# Side-chain replacements in a minibinder for single-stranded DNA-binding protein

The starting design is a helical minibinder of 73 residues. Its second helix lies across the strands of the target, single-stranded DNA-binding protein, while helices 3 and 4 mainly reach neighbouring loops. All structures and binding effects described here are computed, not measured.

Target sequence: MSLNSITLGGNIGNDMEVRYTQSGKAIGSFPLAVTNGYGDNKRTMWVTCLVFGERAEKLAPHIRKGGKIVVNGRLDVRQYDRNDGTKGTAVEVAVNEFEFMNVNQQGQQQKAPPPQQNNNGNNPPMDFDDDIPF

Starting design: SEEEEEELSEEEEERRIILMMTLENQIMRMVLEGAKYDNEEELVKLFKKYGFSDKEARIMAKMVIDFIREEQQ

Modelled complex:
Amino acid sequence: MSLNSITLGGNIGNDMEVRYTQSGKAIGSFPLAVTNGYGDNKRTMWVTCLVFGERAEKLAPHIRKGGKIVVNGRLDVRQYDRNDGTKGTAVEVAVNEFEFMNVNQQGQQQKAPPPQQNNNGNNPPMDFDDDIPF
Amino acid sequence: SEEEEEELSEEEEERRIILMMTLENQIMRMVLEGAKYDNEEELVKLFKKYGFSDKEARIMAKMVIDFIREEQQ
Repeated sequence: MSLNSITLGGNIGNDMEVRYTQSGKAIGSFPLAVTNGYGDNKRTMWVTCLVFGERAEKLAPHIRKGGKIVVNGRLDVRQYDRNDGTKGTAVEVAVNEFEFMNVNQQGQQQKAPPPQQNNNGNNPPMDFDDDIPF
Repeated sequence: SEEEEEELSEEEEERRIILMMTLENQIMRMVLEGAKYDNEEELVKLFKKYGFSDKEARIMAKMVIDFIREEQQ
């Protein structure tokens, strides 16, 4: 069996969806947006991350749209036939390991709501203890 | 034999479920990138072009429409 290992970090594009086979095997899926480059050369690659079995059910509450995650797993690039004779391509990663990025379970490190147009948001990155922090 | 038929049917079922979810994800990506898929019957036609039955295509289309409506809230 050939070596097949890929590590991707990116943004979770939608909450994990879990579906079940007739036998009850869980299949979890979420889209992952992997962005390379910057400025005008910025390109986003989308892959489908797959998680099988009980892990899918346990992970689903934590895989939320807008979250950031690093996955390691097995890459599978598949072609499929369409009824009109054309072919499509599916890019799938069967996840083995993962690490969440920027997860905050205490709720204190969340994006602030849009500021109410005060000037503190316009300053260079510096701490203002006299004003509302951002 | 029946065991082989059940194994192939389950394997085929798994692959079909994965493909359905992958294609839903691809359409959701295209919506996020500006594609207009706010017509459920057009989505049904699209998924039928992908080779899904009418019943399957309607399930997939509903999933995408629900995603679009949540994005607009």

Each variant makes one replacement in the best design so far and is compared with it.

## E24R

Binder Glu24, on helix 2, forms a salt bridge with target Arg19 but lies near the like charge of target Glu17. The predicted consequence of E24R for complex formation is a large loss.

Arg24 pairs with Glu17 and now faces the like charge of Arg19, while binder Asn25 and Gln26 lose their hydrogen bonds to the target. The new salt bridge apparently cannot make up for this, and Glu24 stays.

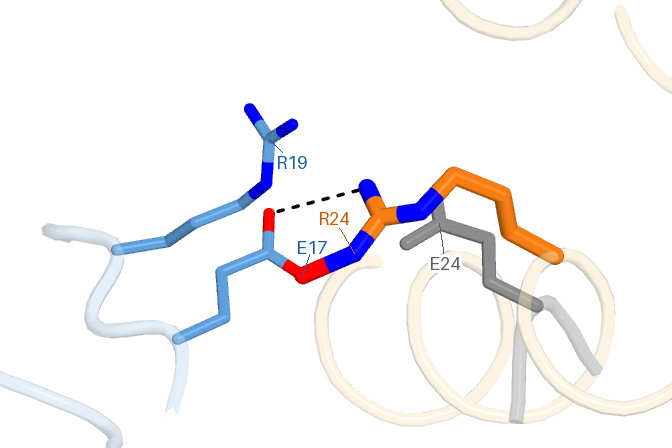
E24R beside target Glu17 and Arg19, with the old side chain gray, the new one orange and target residues blue. These views use one predicted model apiece and draw its polar contacts as dashes; some don't hold up in repeat predictions, and the text doesn't count them.

## L23Y

Binder Leu23, on helix 2, rests against target Tyr80. L23Y is predicted to make a much worse binder.

The variant cannot be placed reliably on the target. The larger ring may crowd Tyr80, though no contacts confirm this. Leucine is retained.

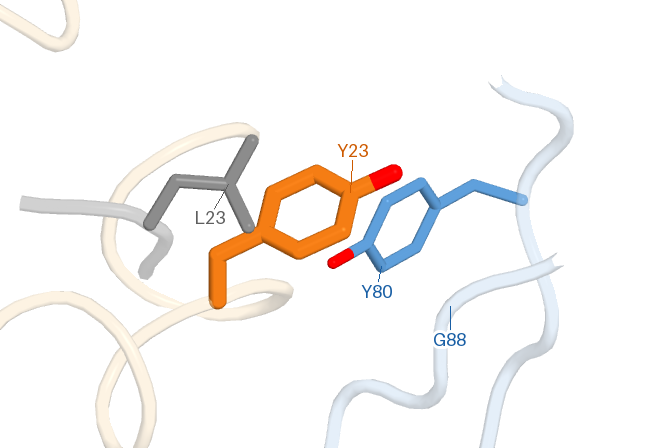
L23Y laid onto the earlier design's pose, with target Tyr80 and Gly88.

## E24D

Aspartate keeps the charge that binder Glu24 offers target Arg19, on a side chain one carbon shorter. If E24D is made, binding is expected to be far poorer.

No dependable arrangement of the complex emerges. The salt bridge may need glutamate's reach as well as its charge, and the replacement is dropped.

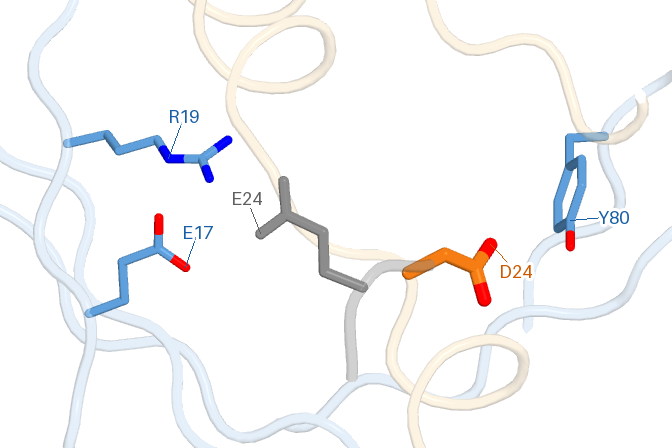
E24D superimposed on the earlier design's pose, with target Glu17, Arg19 and Tyr80.

## E24H

Histidine puts a mostly neutral ring where binder Glu24 meets target Arg19, near Glu17. The E24H variant is predicted to bind much less tightly than the best design so far.

Its position on the target is uncertain. Losing the charge that pairs with Arg19 is a plausible cause, and the starting design stands.

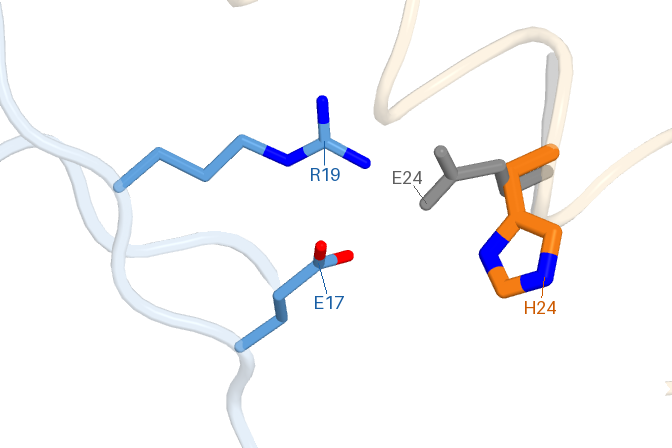
E24H with target Glu17 and Arg19.

## M21F

Binder Met21, on helix 2, lies against target Glu17, Arg19, Ile27, Gly28 and Ser29. The computed effect of M21F on complex formation is a gain.

Phe21 touches the same five residues. A flat, rigid ring probably covers this patch better than flexible methionine, especially where Gly28 leaves room by lacking a side chain. Binder Met20 also gains contact with Arg19, although binder Ile18 leaves Ile27 and binder Asn25 loses its hydrogen bond to Ser29. M21F is carried forward.

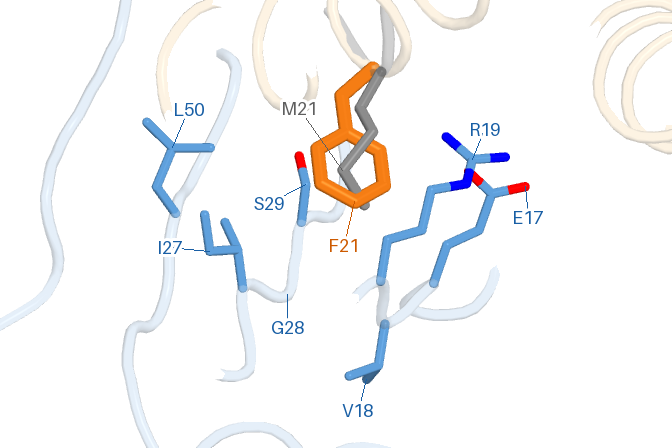
M21F among target Glu17, Arg19, Ile27, Gly28 and Ser29.

## Y50F

Binder Tyr50, on helix 3, leans on target Arg82 and Asn83. Removing its hydroxyl by Y50F brings essentially no change in predicted binding.

Phe50 keeps both contacts, though binder Lys49 no longer packs against Asn83. The hydroxyl seems dispensable, but without a gain, tyrosine stays.

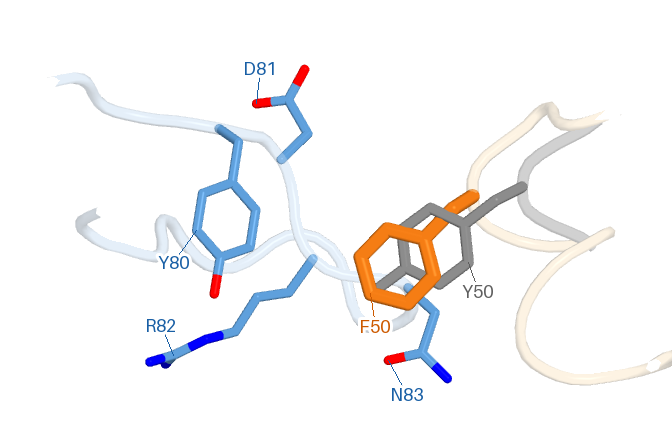
Y50F with target Tyr80, Asp81, Arg82 and Asn83.

## N25L

Binder Asn25, on helix 2, touches target Pro31 and hydrogen-bonds to target Thr48. With N25L, binding is expected to be comparable.

Leu25 keeps the Pro31 contact and reaches target Trp46, but its side chain cannot form a hydrogen bond. Added nonpolar contact may roughly repay the lost bond. The replacement is not adopted.

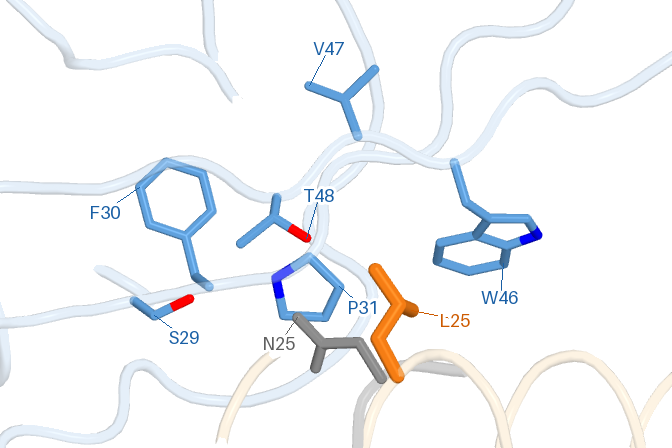
N25L with target Ser29, Pro31, Trp46 and Thr48.

## Y50H

Histidine offers a smaller, more polar ring where binder Tyr50 meets target Arg82 and Asn83. The Y50H variant is predicted to bind about as well as the best design so far.

His50 keeps both contacts and adds a hydrogen bond to the backbone of target Asp81, while binder Met20 loses touch with target Arg19. A new hydrogen bond often yields little because it replaces bonds to water, which may apply here. Tyr50 remains.

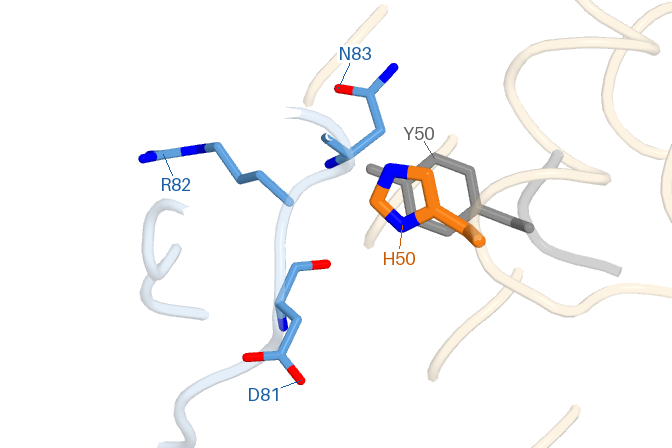
Y50H with target Asp81, Arg82 and Asn83.

## E24D alongside Phe21

Binder Glu24 still pairs with target Arg19 in the design carrying Phe21. The modelled consequence of shortening it by E24D is a large loss in binding.

Again the complex has no trustworthy geometry, suggesting that the need for reach persists with Phe21 nearby. Glutamate is kept.

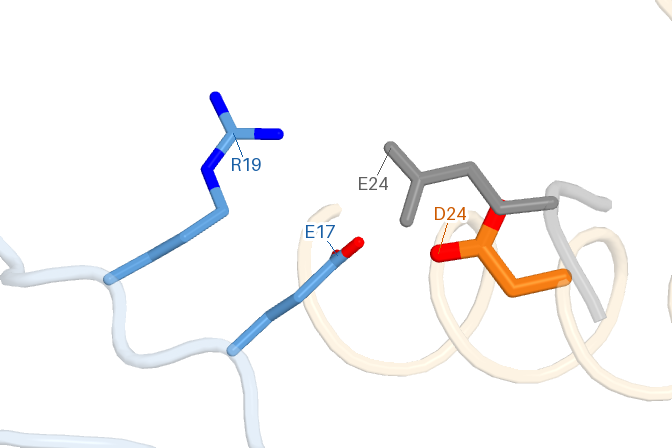
E24D with target Glu17 and Arg19.

## N25H

Binder Asn25 contacts target Pro31 and holds a hydrogen bond to target Thr48. N25H is predicted to make a better binder.

His25 preserves both interactions and also packs against target Ser29, Phe30 and Thr48. Whereas leucine trades the hydrogen bond for packing, histidine supplies both, which probably explains the gain. N25H joins M21F in the best design so far.

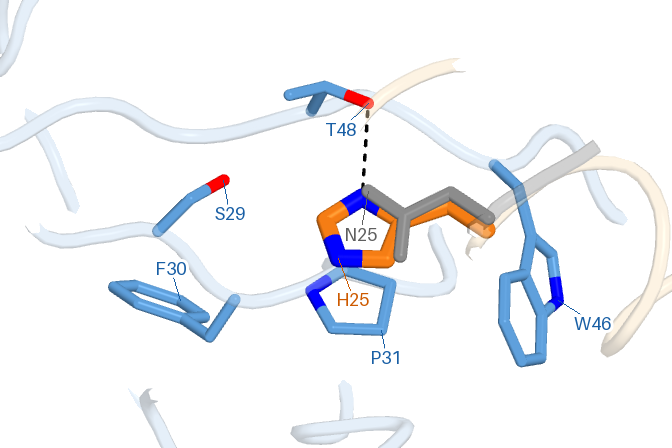
N25H with target Ser29, Phe30, Pro31 and Thr48.

## F67M

Binder Phe67, on helix 4, sits against Asn14 in a target loop. If F67M is made, predicted binding is far poorer.

Met67 still touches Asn14, but contacts shift along helix 2. Binder Met28 leaves Asn14 and meets target Pro31, and binder Arg15 loses target Arg78 and Glu92, while binder Thr22 and Gln26 gain hydrogen bonds. The ring may help seat the whole binder, though these mixed changes do not clearly explain so large a loss. Phe67 stays.

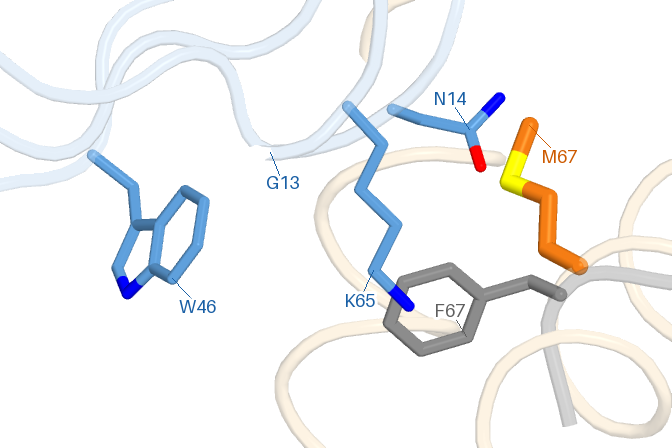
F67M with target Gly13, Asn14, Trp46 and Lys65.

## R15E

Binder Arg15, on helix 2, forms a salt bridge with target Glu92 and lies against target Arg78 despite their like charges. The R15E variant is expected to bind much less tightly than the best design so far.

It finds no well-defined placement. Although glutamate might pair with Arg78, repulsion from Glu92 may dominate. Arginine is retained.

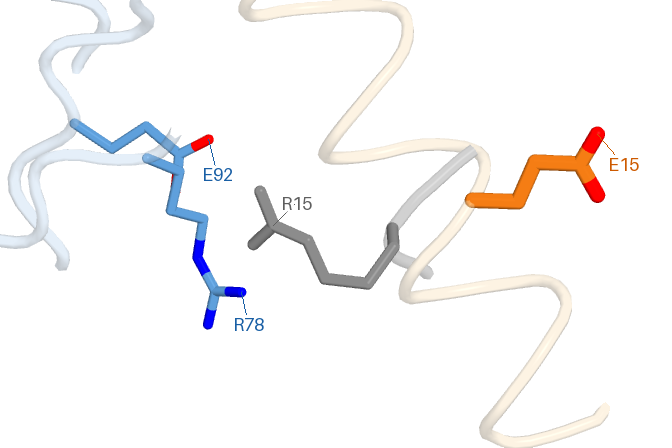
R15E laid onto the earlier design's pose, with target Arg78 and Glu92.

## E10Y

Binder Glu10, early in helix 2, hydrogen-bonds to Ser23 in a target loop. For complex formation, the computed result of E10Y is a large loss.

Tyr10 only grazes Ser23. Farther along, binder Met28 loses contact with target Trp46, and binder Thr22 gains a hydrogen bond to target Glu92. The bulky ring seems unable to replace the carboxylate as an anchor to this loop, and Glu10 remains.

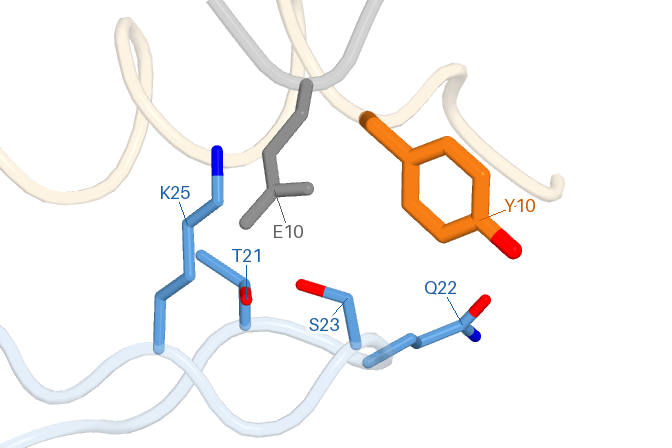
E10Y with target Thr21, Gln22, Ser23 and Lys25.

## E70A

Binder Glu70, on helix 4, makes only glancing contact with target Asn14 and Lys65. E70A leaves predicted binding about the same.

Ala70 just brushes Lys65, so this position probably contributes little to the interface. The replacement is not carried forward.

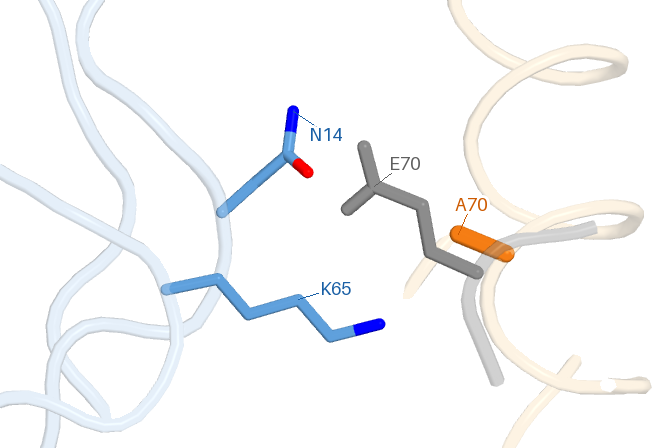
E70A with target Asn14 and Lys65.

## I17N

Binder Ile17, on helix 2, nestles against target Arg19, Thr21 and Ile27. If I17N is made, binding is predicted to be much weaker.

The variant's binding geometry is unresolved. Asparagine probably sacrifices nonpolar packing and places an amide where it is poorly satisfied. Isoleucine stays.

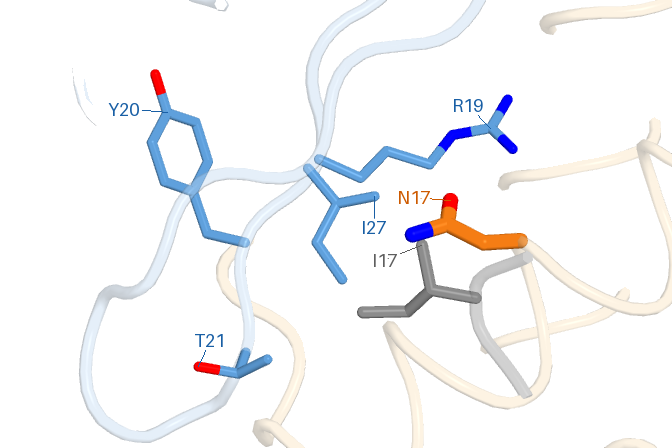
I17N superimposed on the earlier design's pose, with target Arg19, Thr21 and Ile27.

## R15Q

Glutamine removes the charge of binder Arg15, which touches target Arg78 and pairs with target Glu92. The R15Q variant is expected to bind about as tightly as the best design so far.

Gln15 scarcely reaches Arg78, and the salt bridge is gone. Relief of repulsion from Arg78 may offset that loss. The comparison suggests that R15E suffers from its added negative charge more than from the missing bridge. Arg15 is kept.

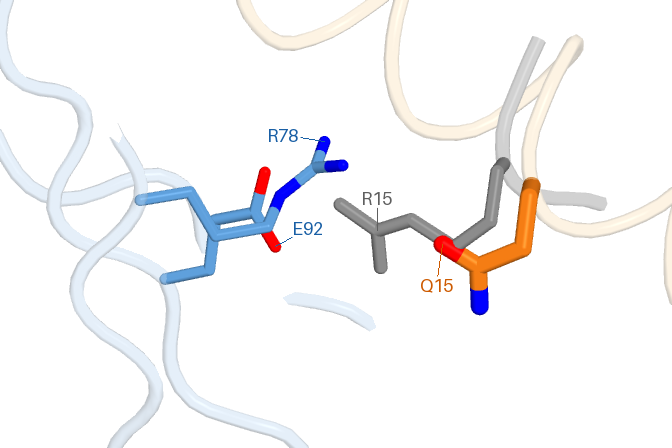
R15Q with target Arg78 and Glu92.

## The design with M21F and N25H

The best design overall carries M21F and N25H. It is predicted to bind far better than the starting design, and its interface is modelled with confidence.

Final design: SEEEEEELSEEEEERRIILMFTLEHQIMRMVLEGAKYDNEEELVKLFKKYGFSDKEARIMAKMVIDFIREEQQ

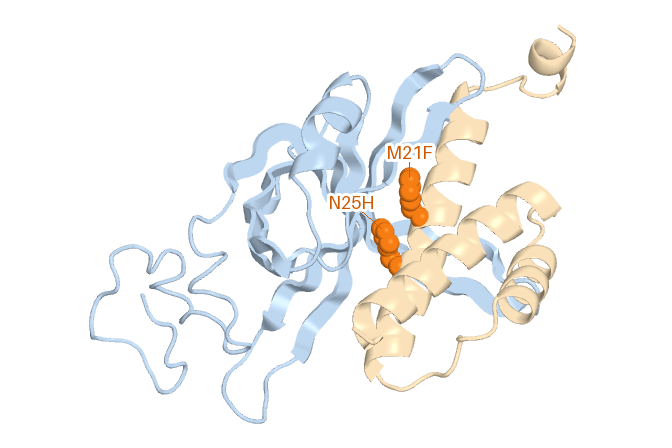
The final complex, with the target pale blue, the binder pale orange and the M21F and N25H side chains as orange spheres.

## What this target wants from a binder

The predictions favor a helix that lays nonpolar side chains across the target's strands: isoleucine at binder position 17, an aromatic ring at 21 over target Gly28, and leucine at 23 against target Tyr80. At position 25 they favor histidine, which combines packing with a hydrogen bond to target Thr48.

Around this core, they favor glutamate at 24 for target Arg19, glutamate at 10 for target Ser23, and phenylalanine at 67 against target Asn14. There is more freedom elsewhere: position 50 accepts phenylalanine or histidine, 70 accepts alanine, and 15 accepts glutamine.

The predictions argue against shortening Glu24 or exchanging it for histidine or arginine, and against a negative charge at 15, a polar amide at 17, tyrosine at 10 or 23, and methionine at 67.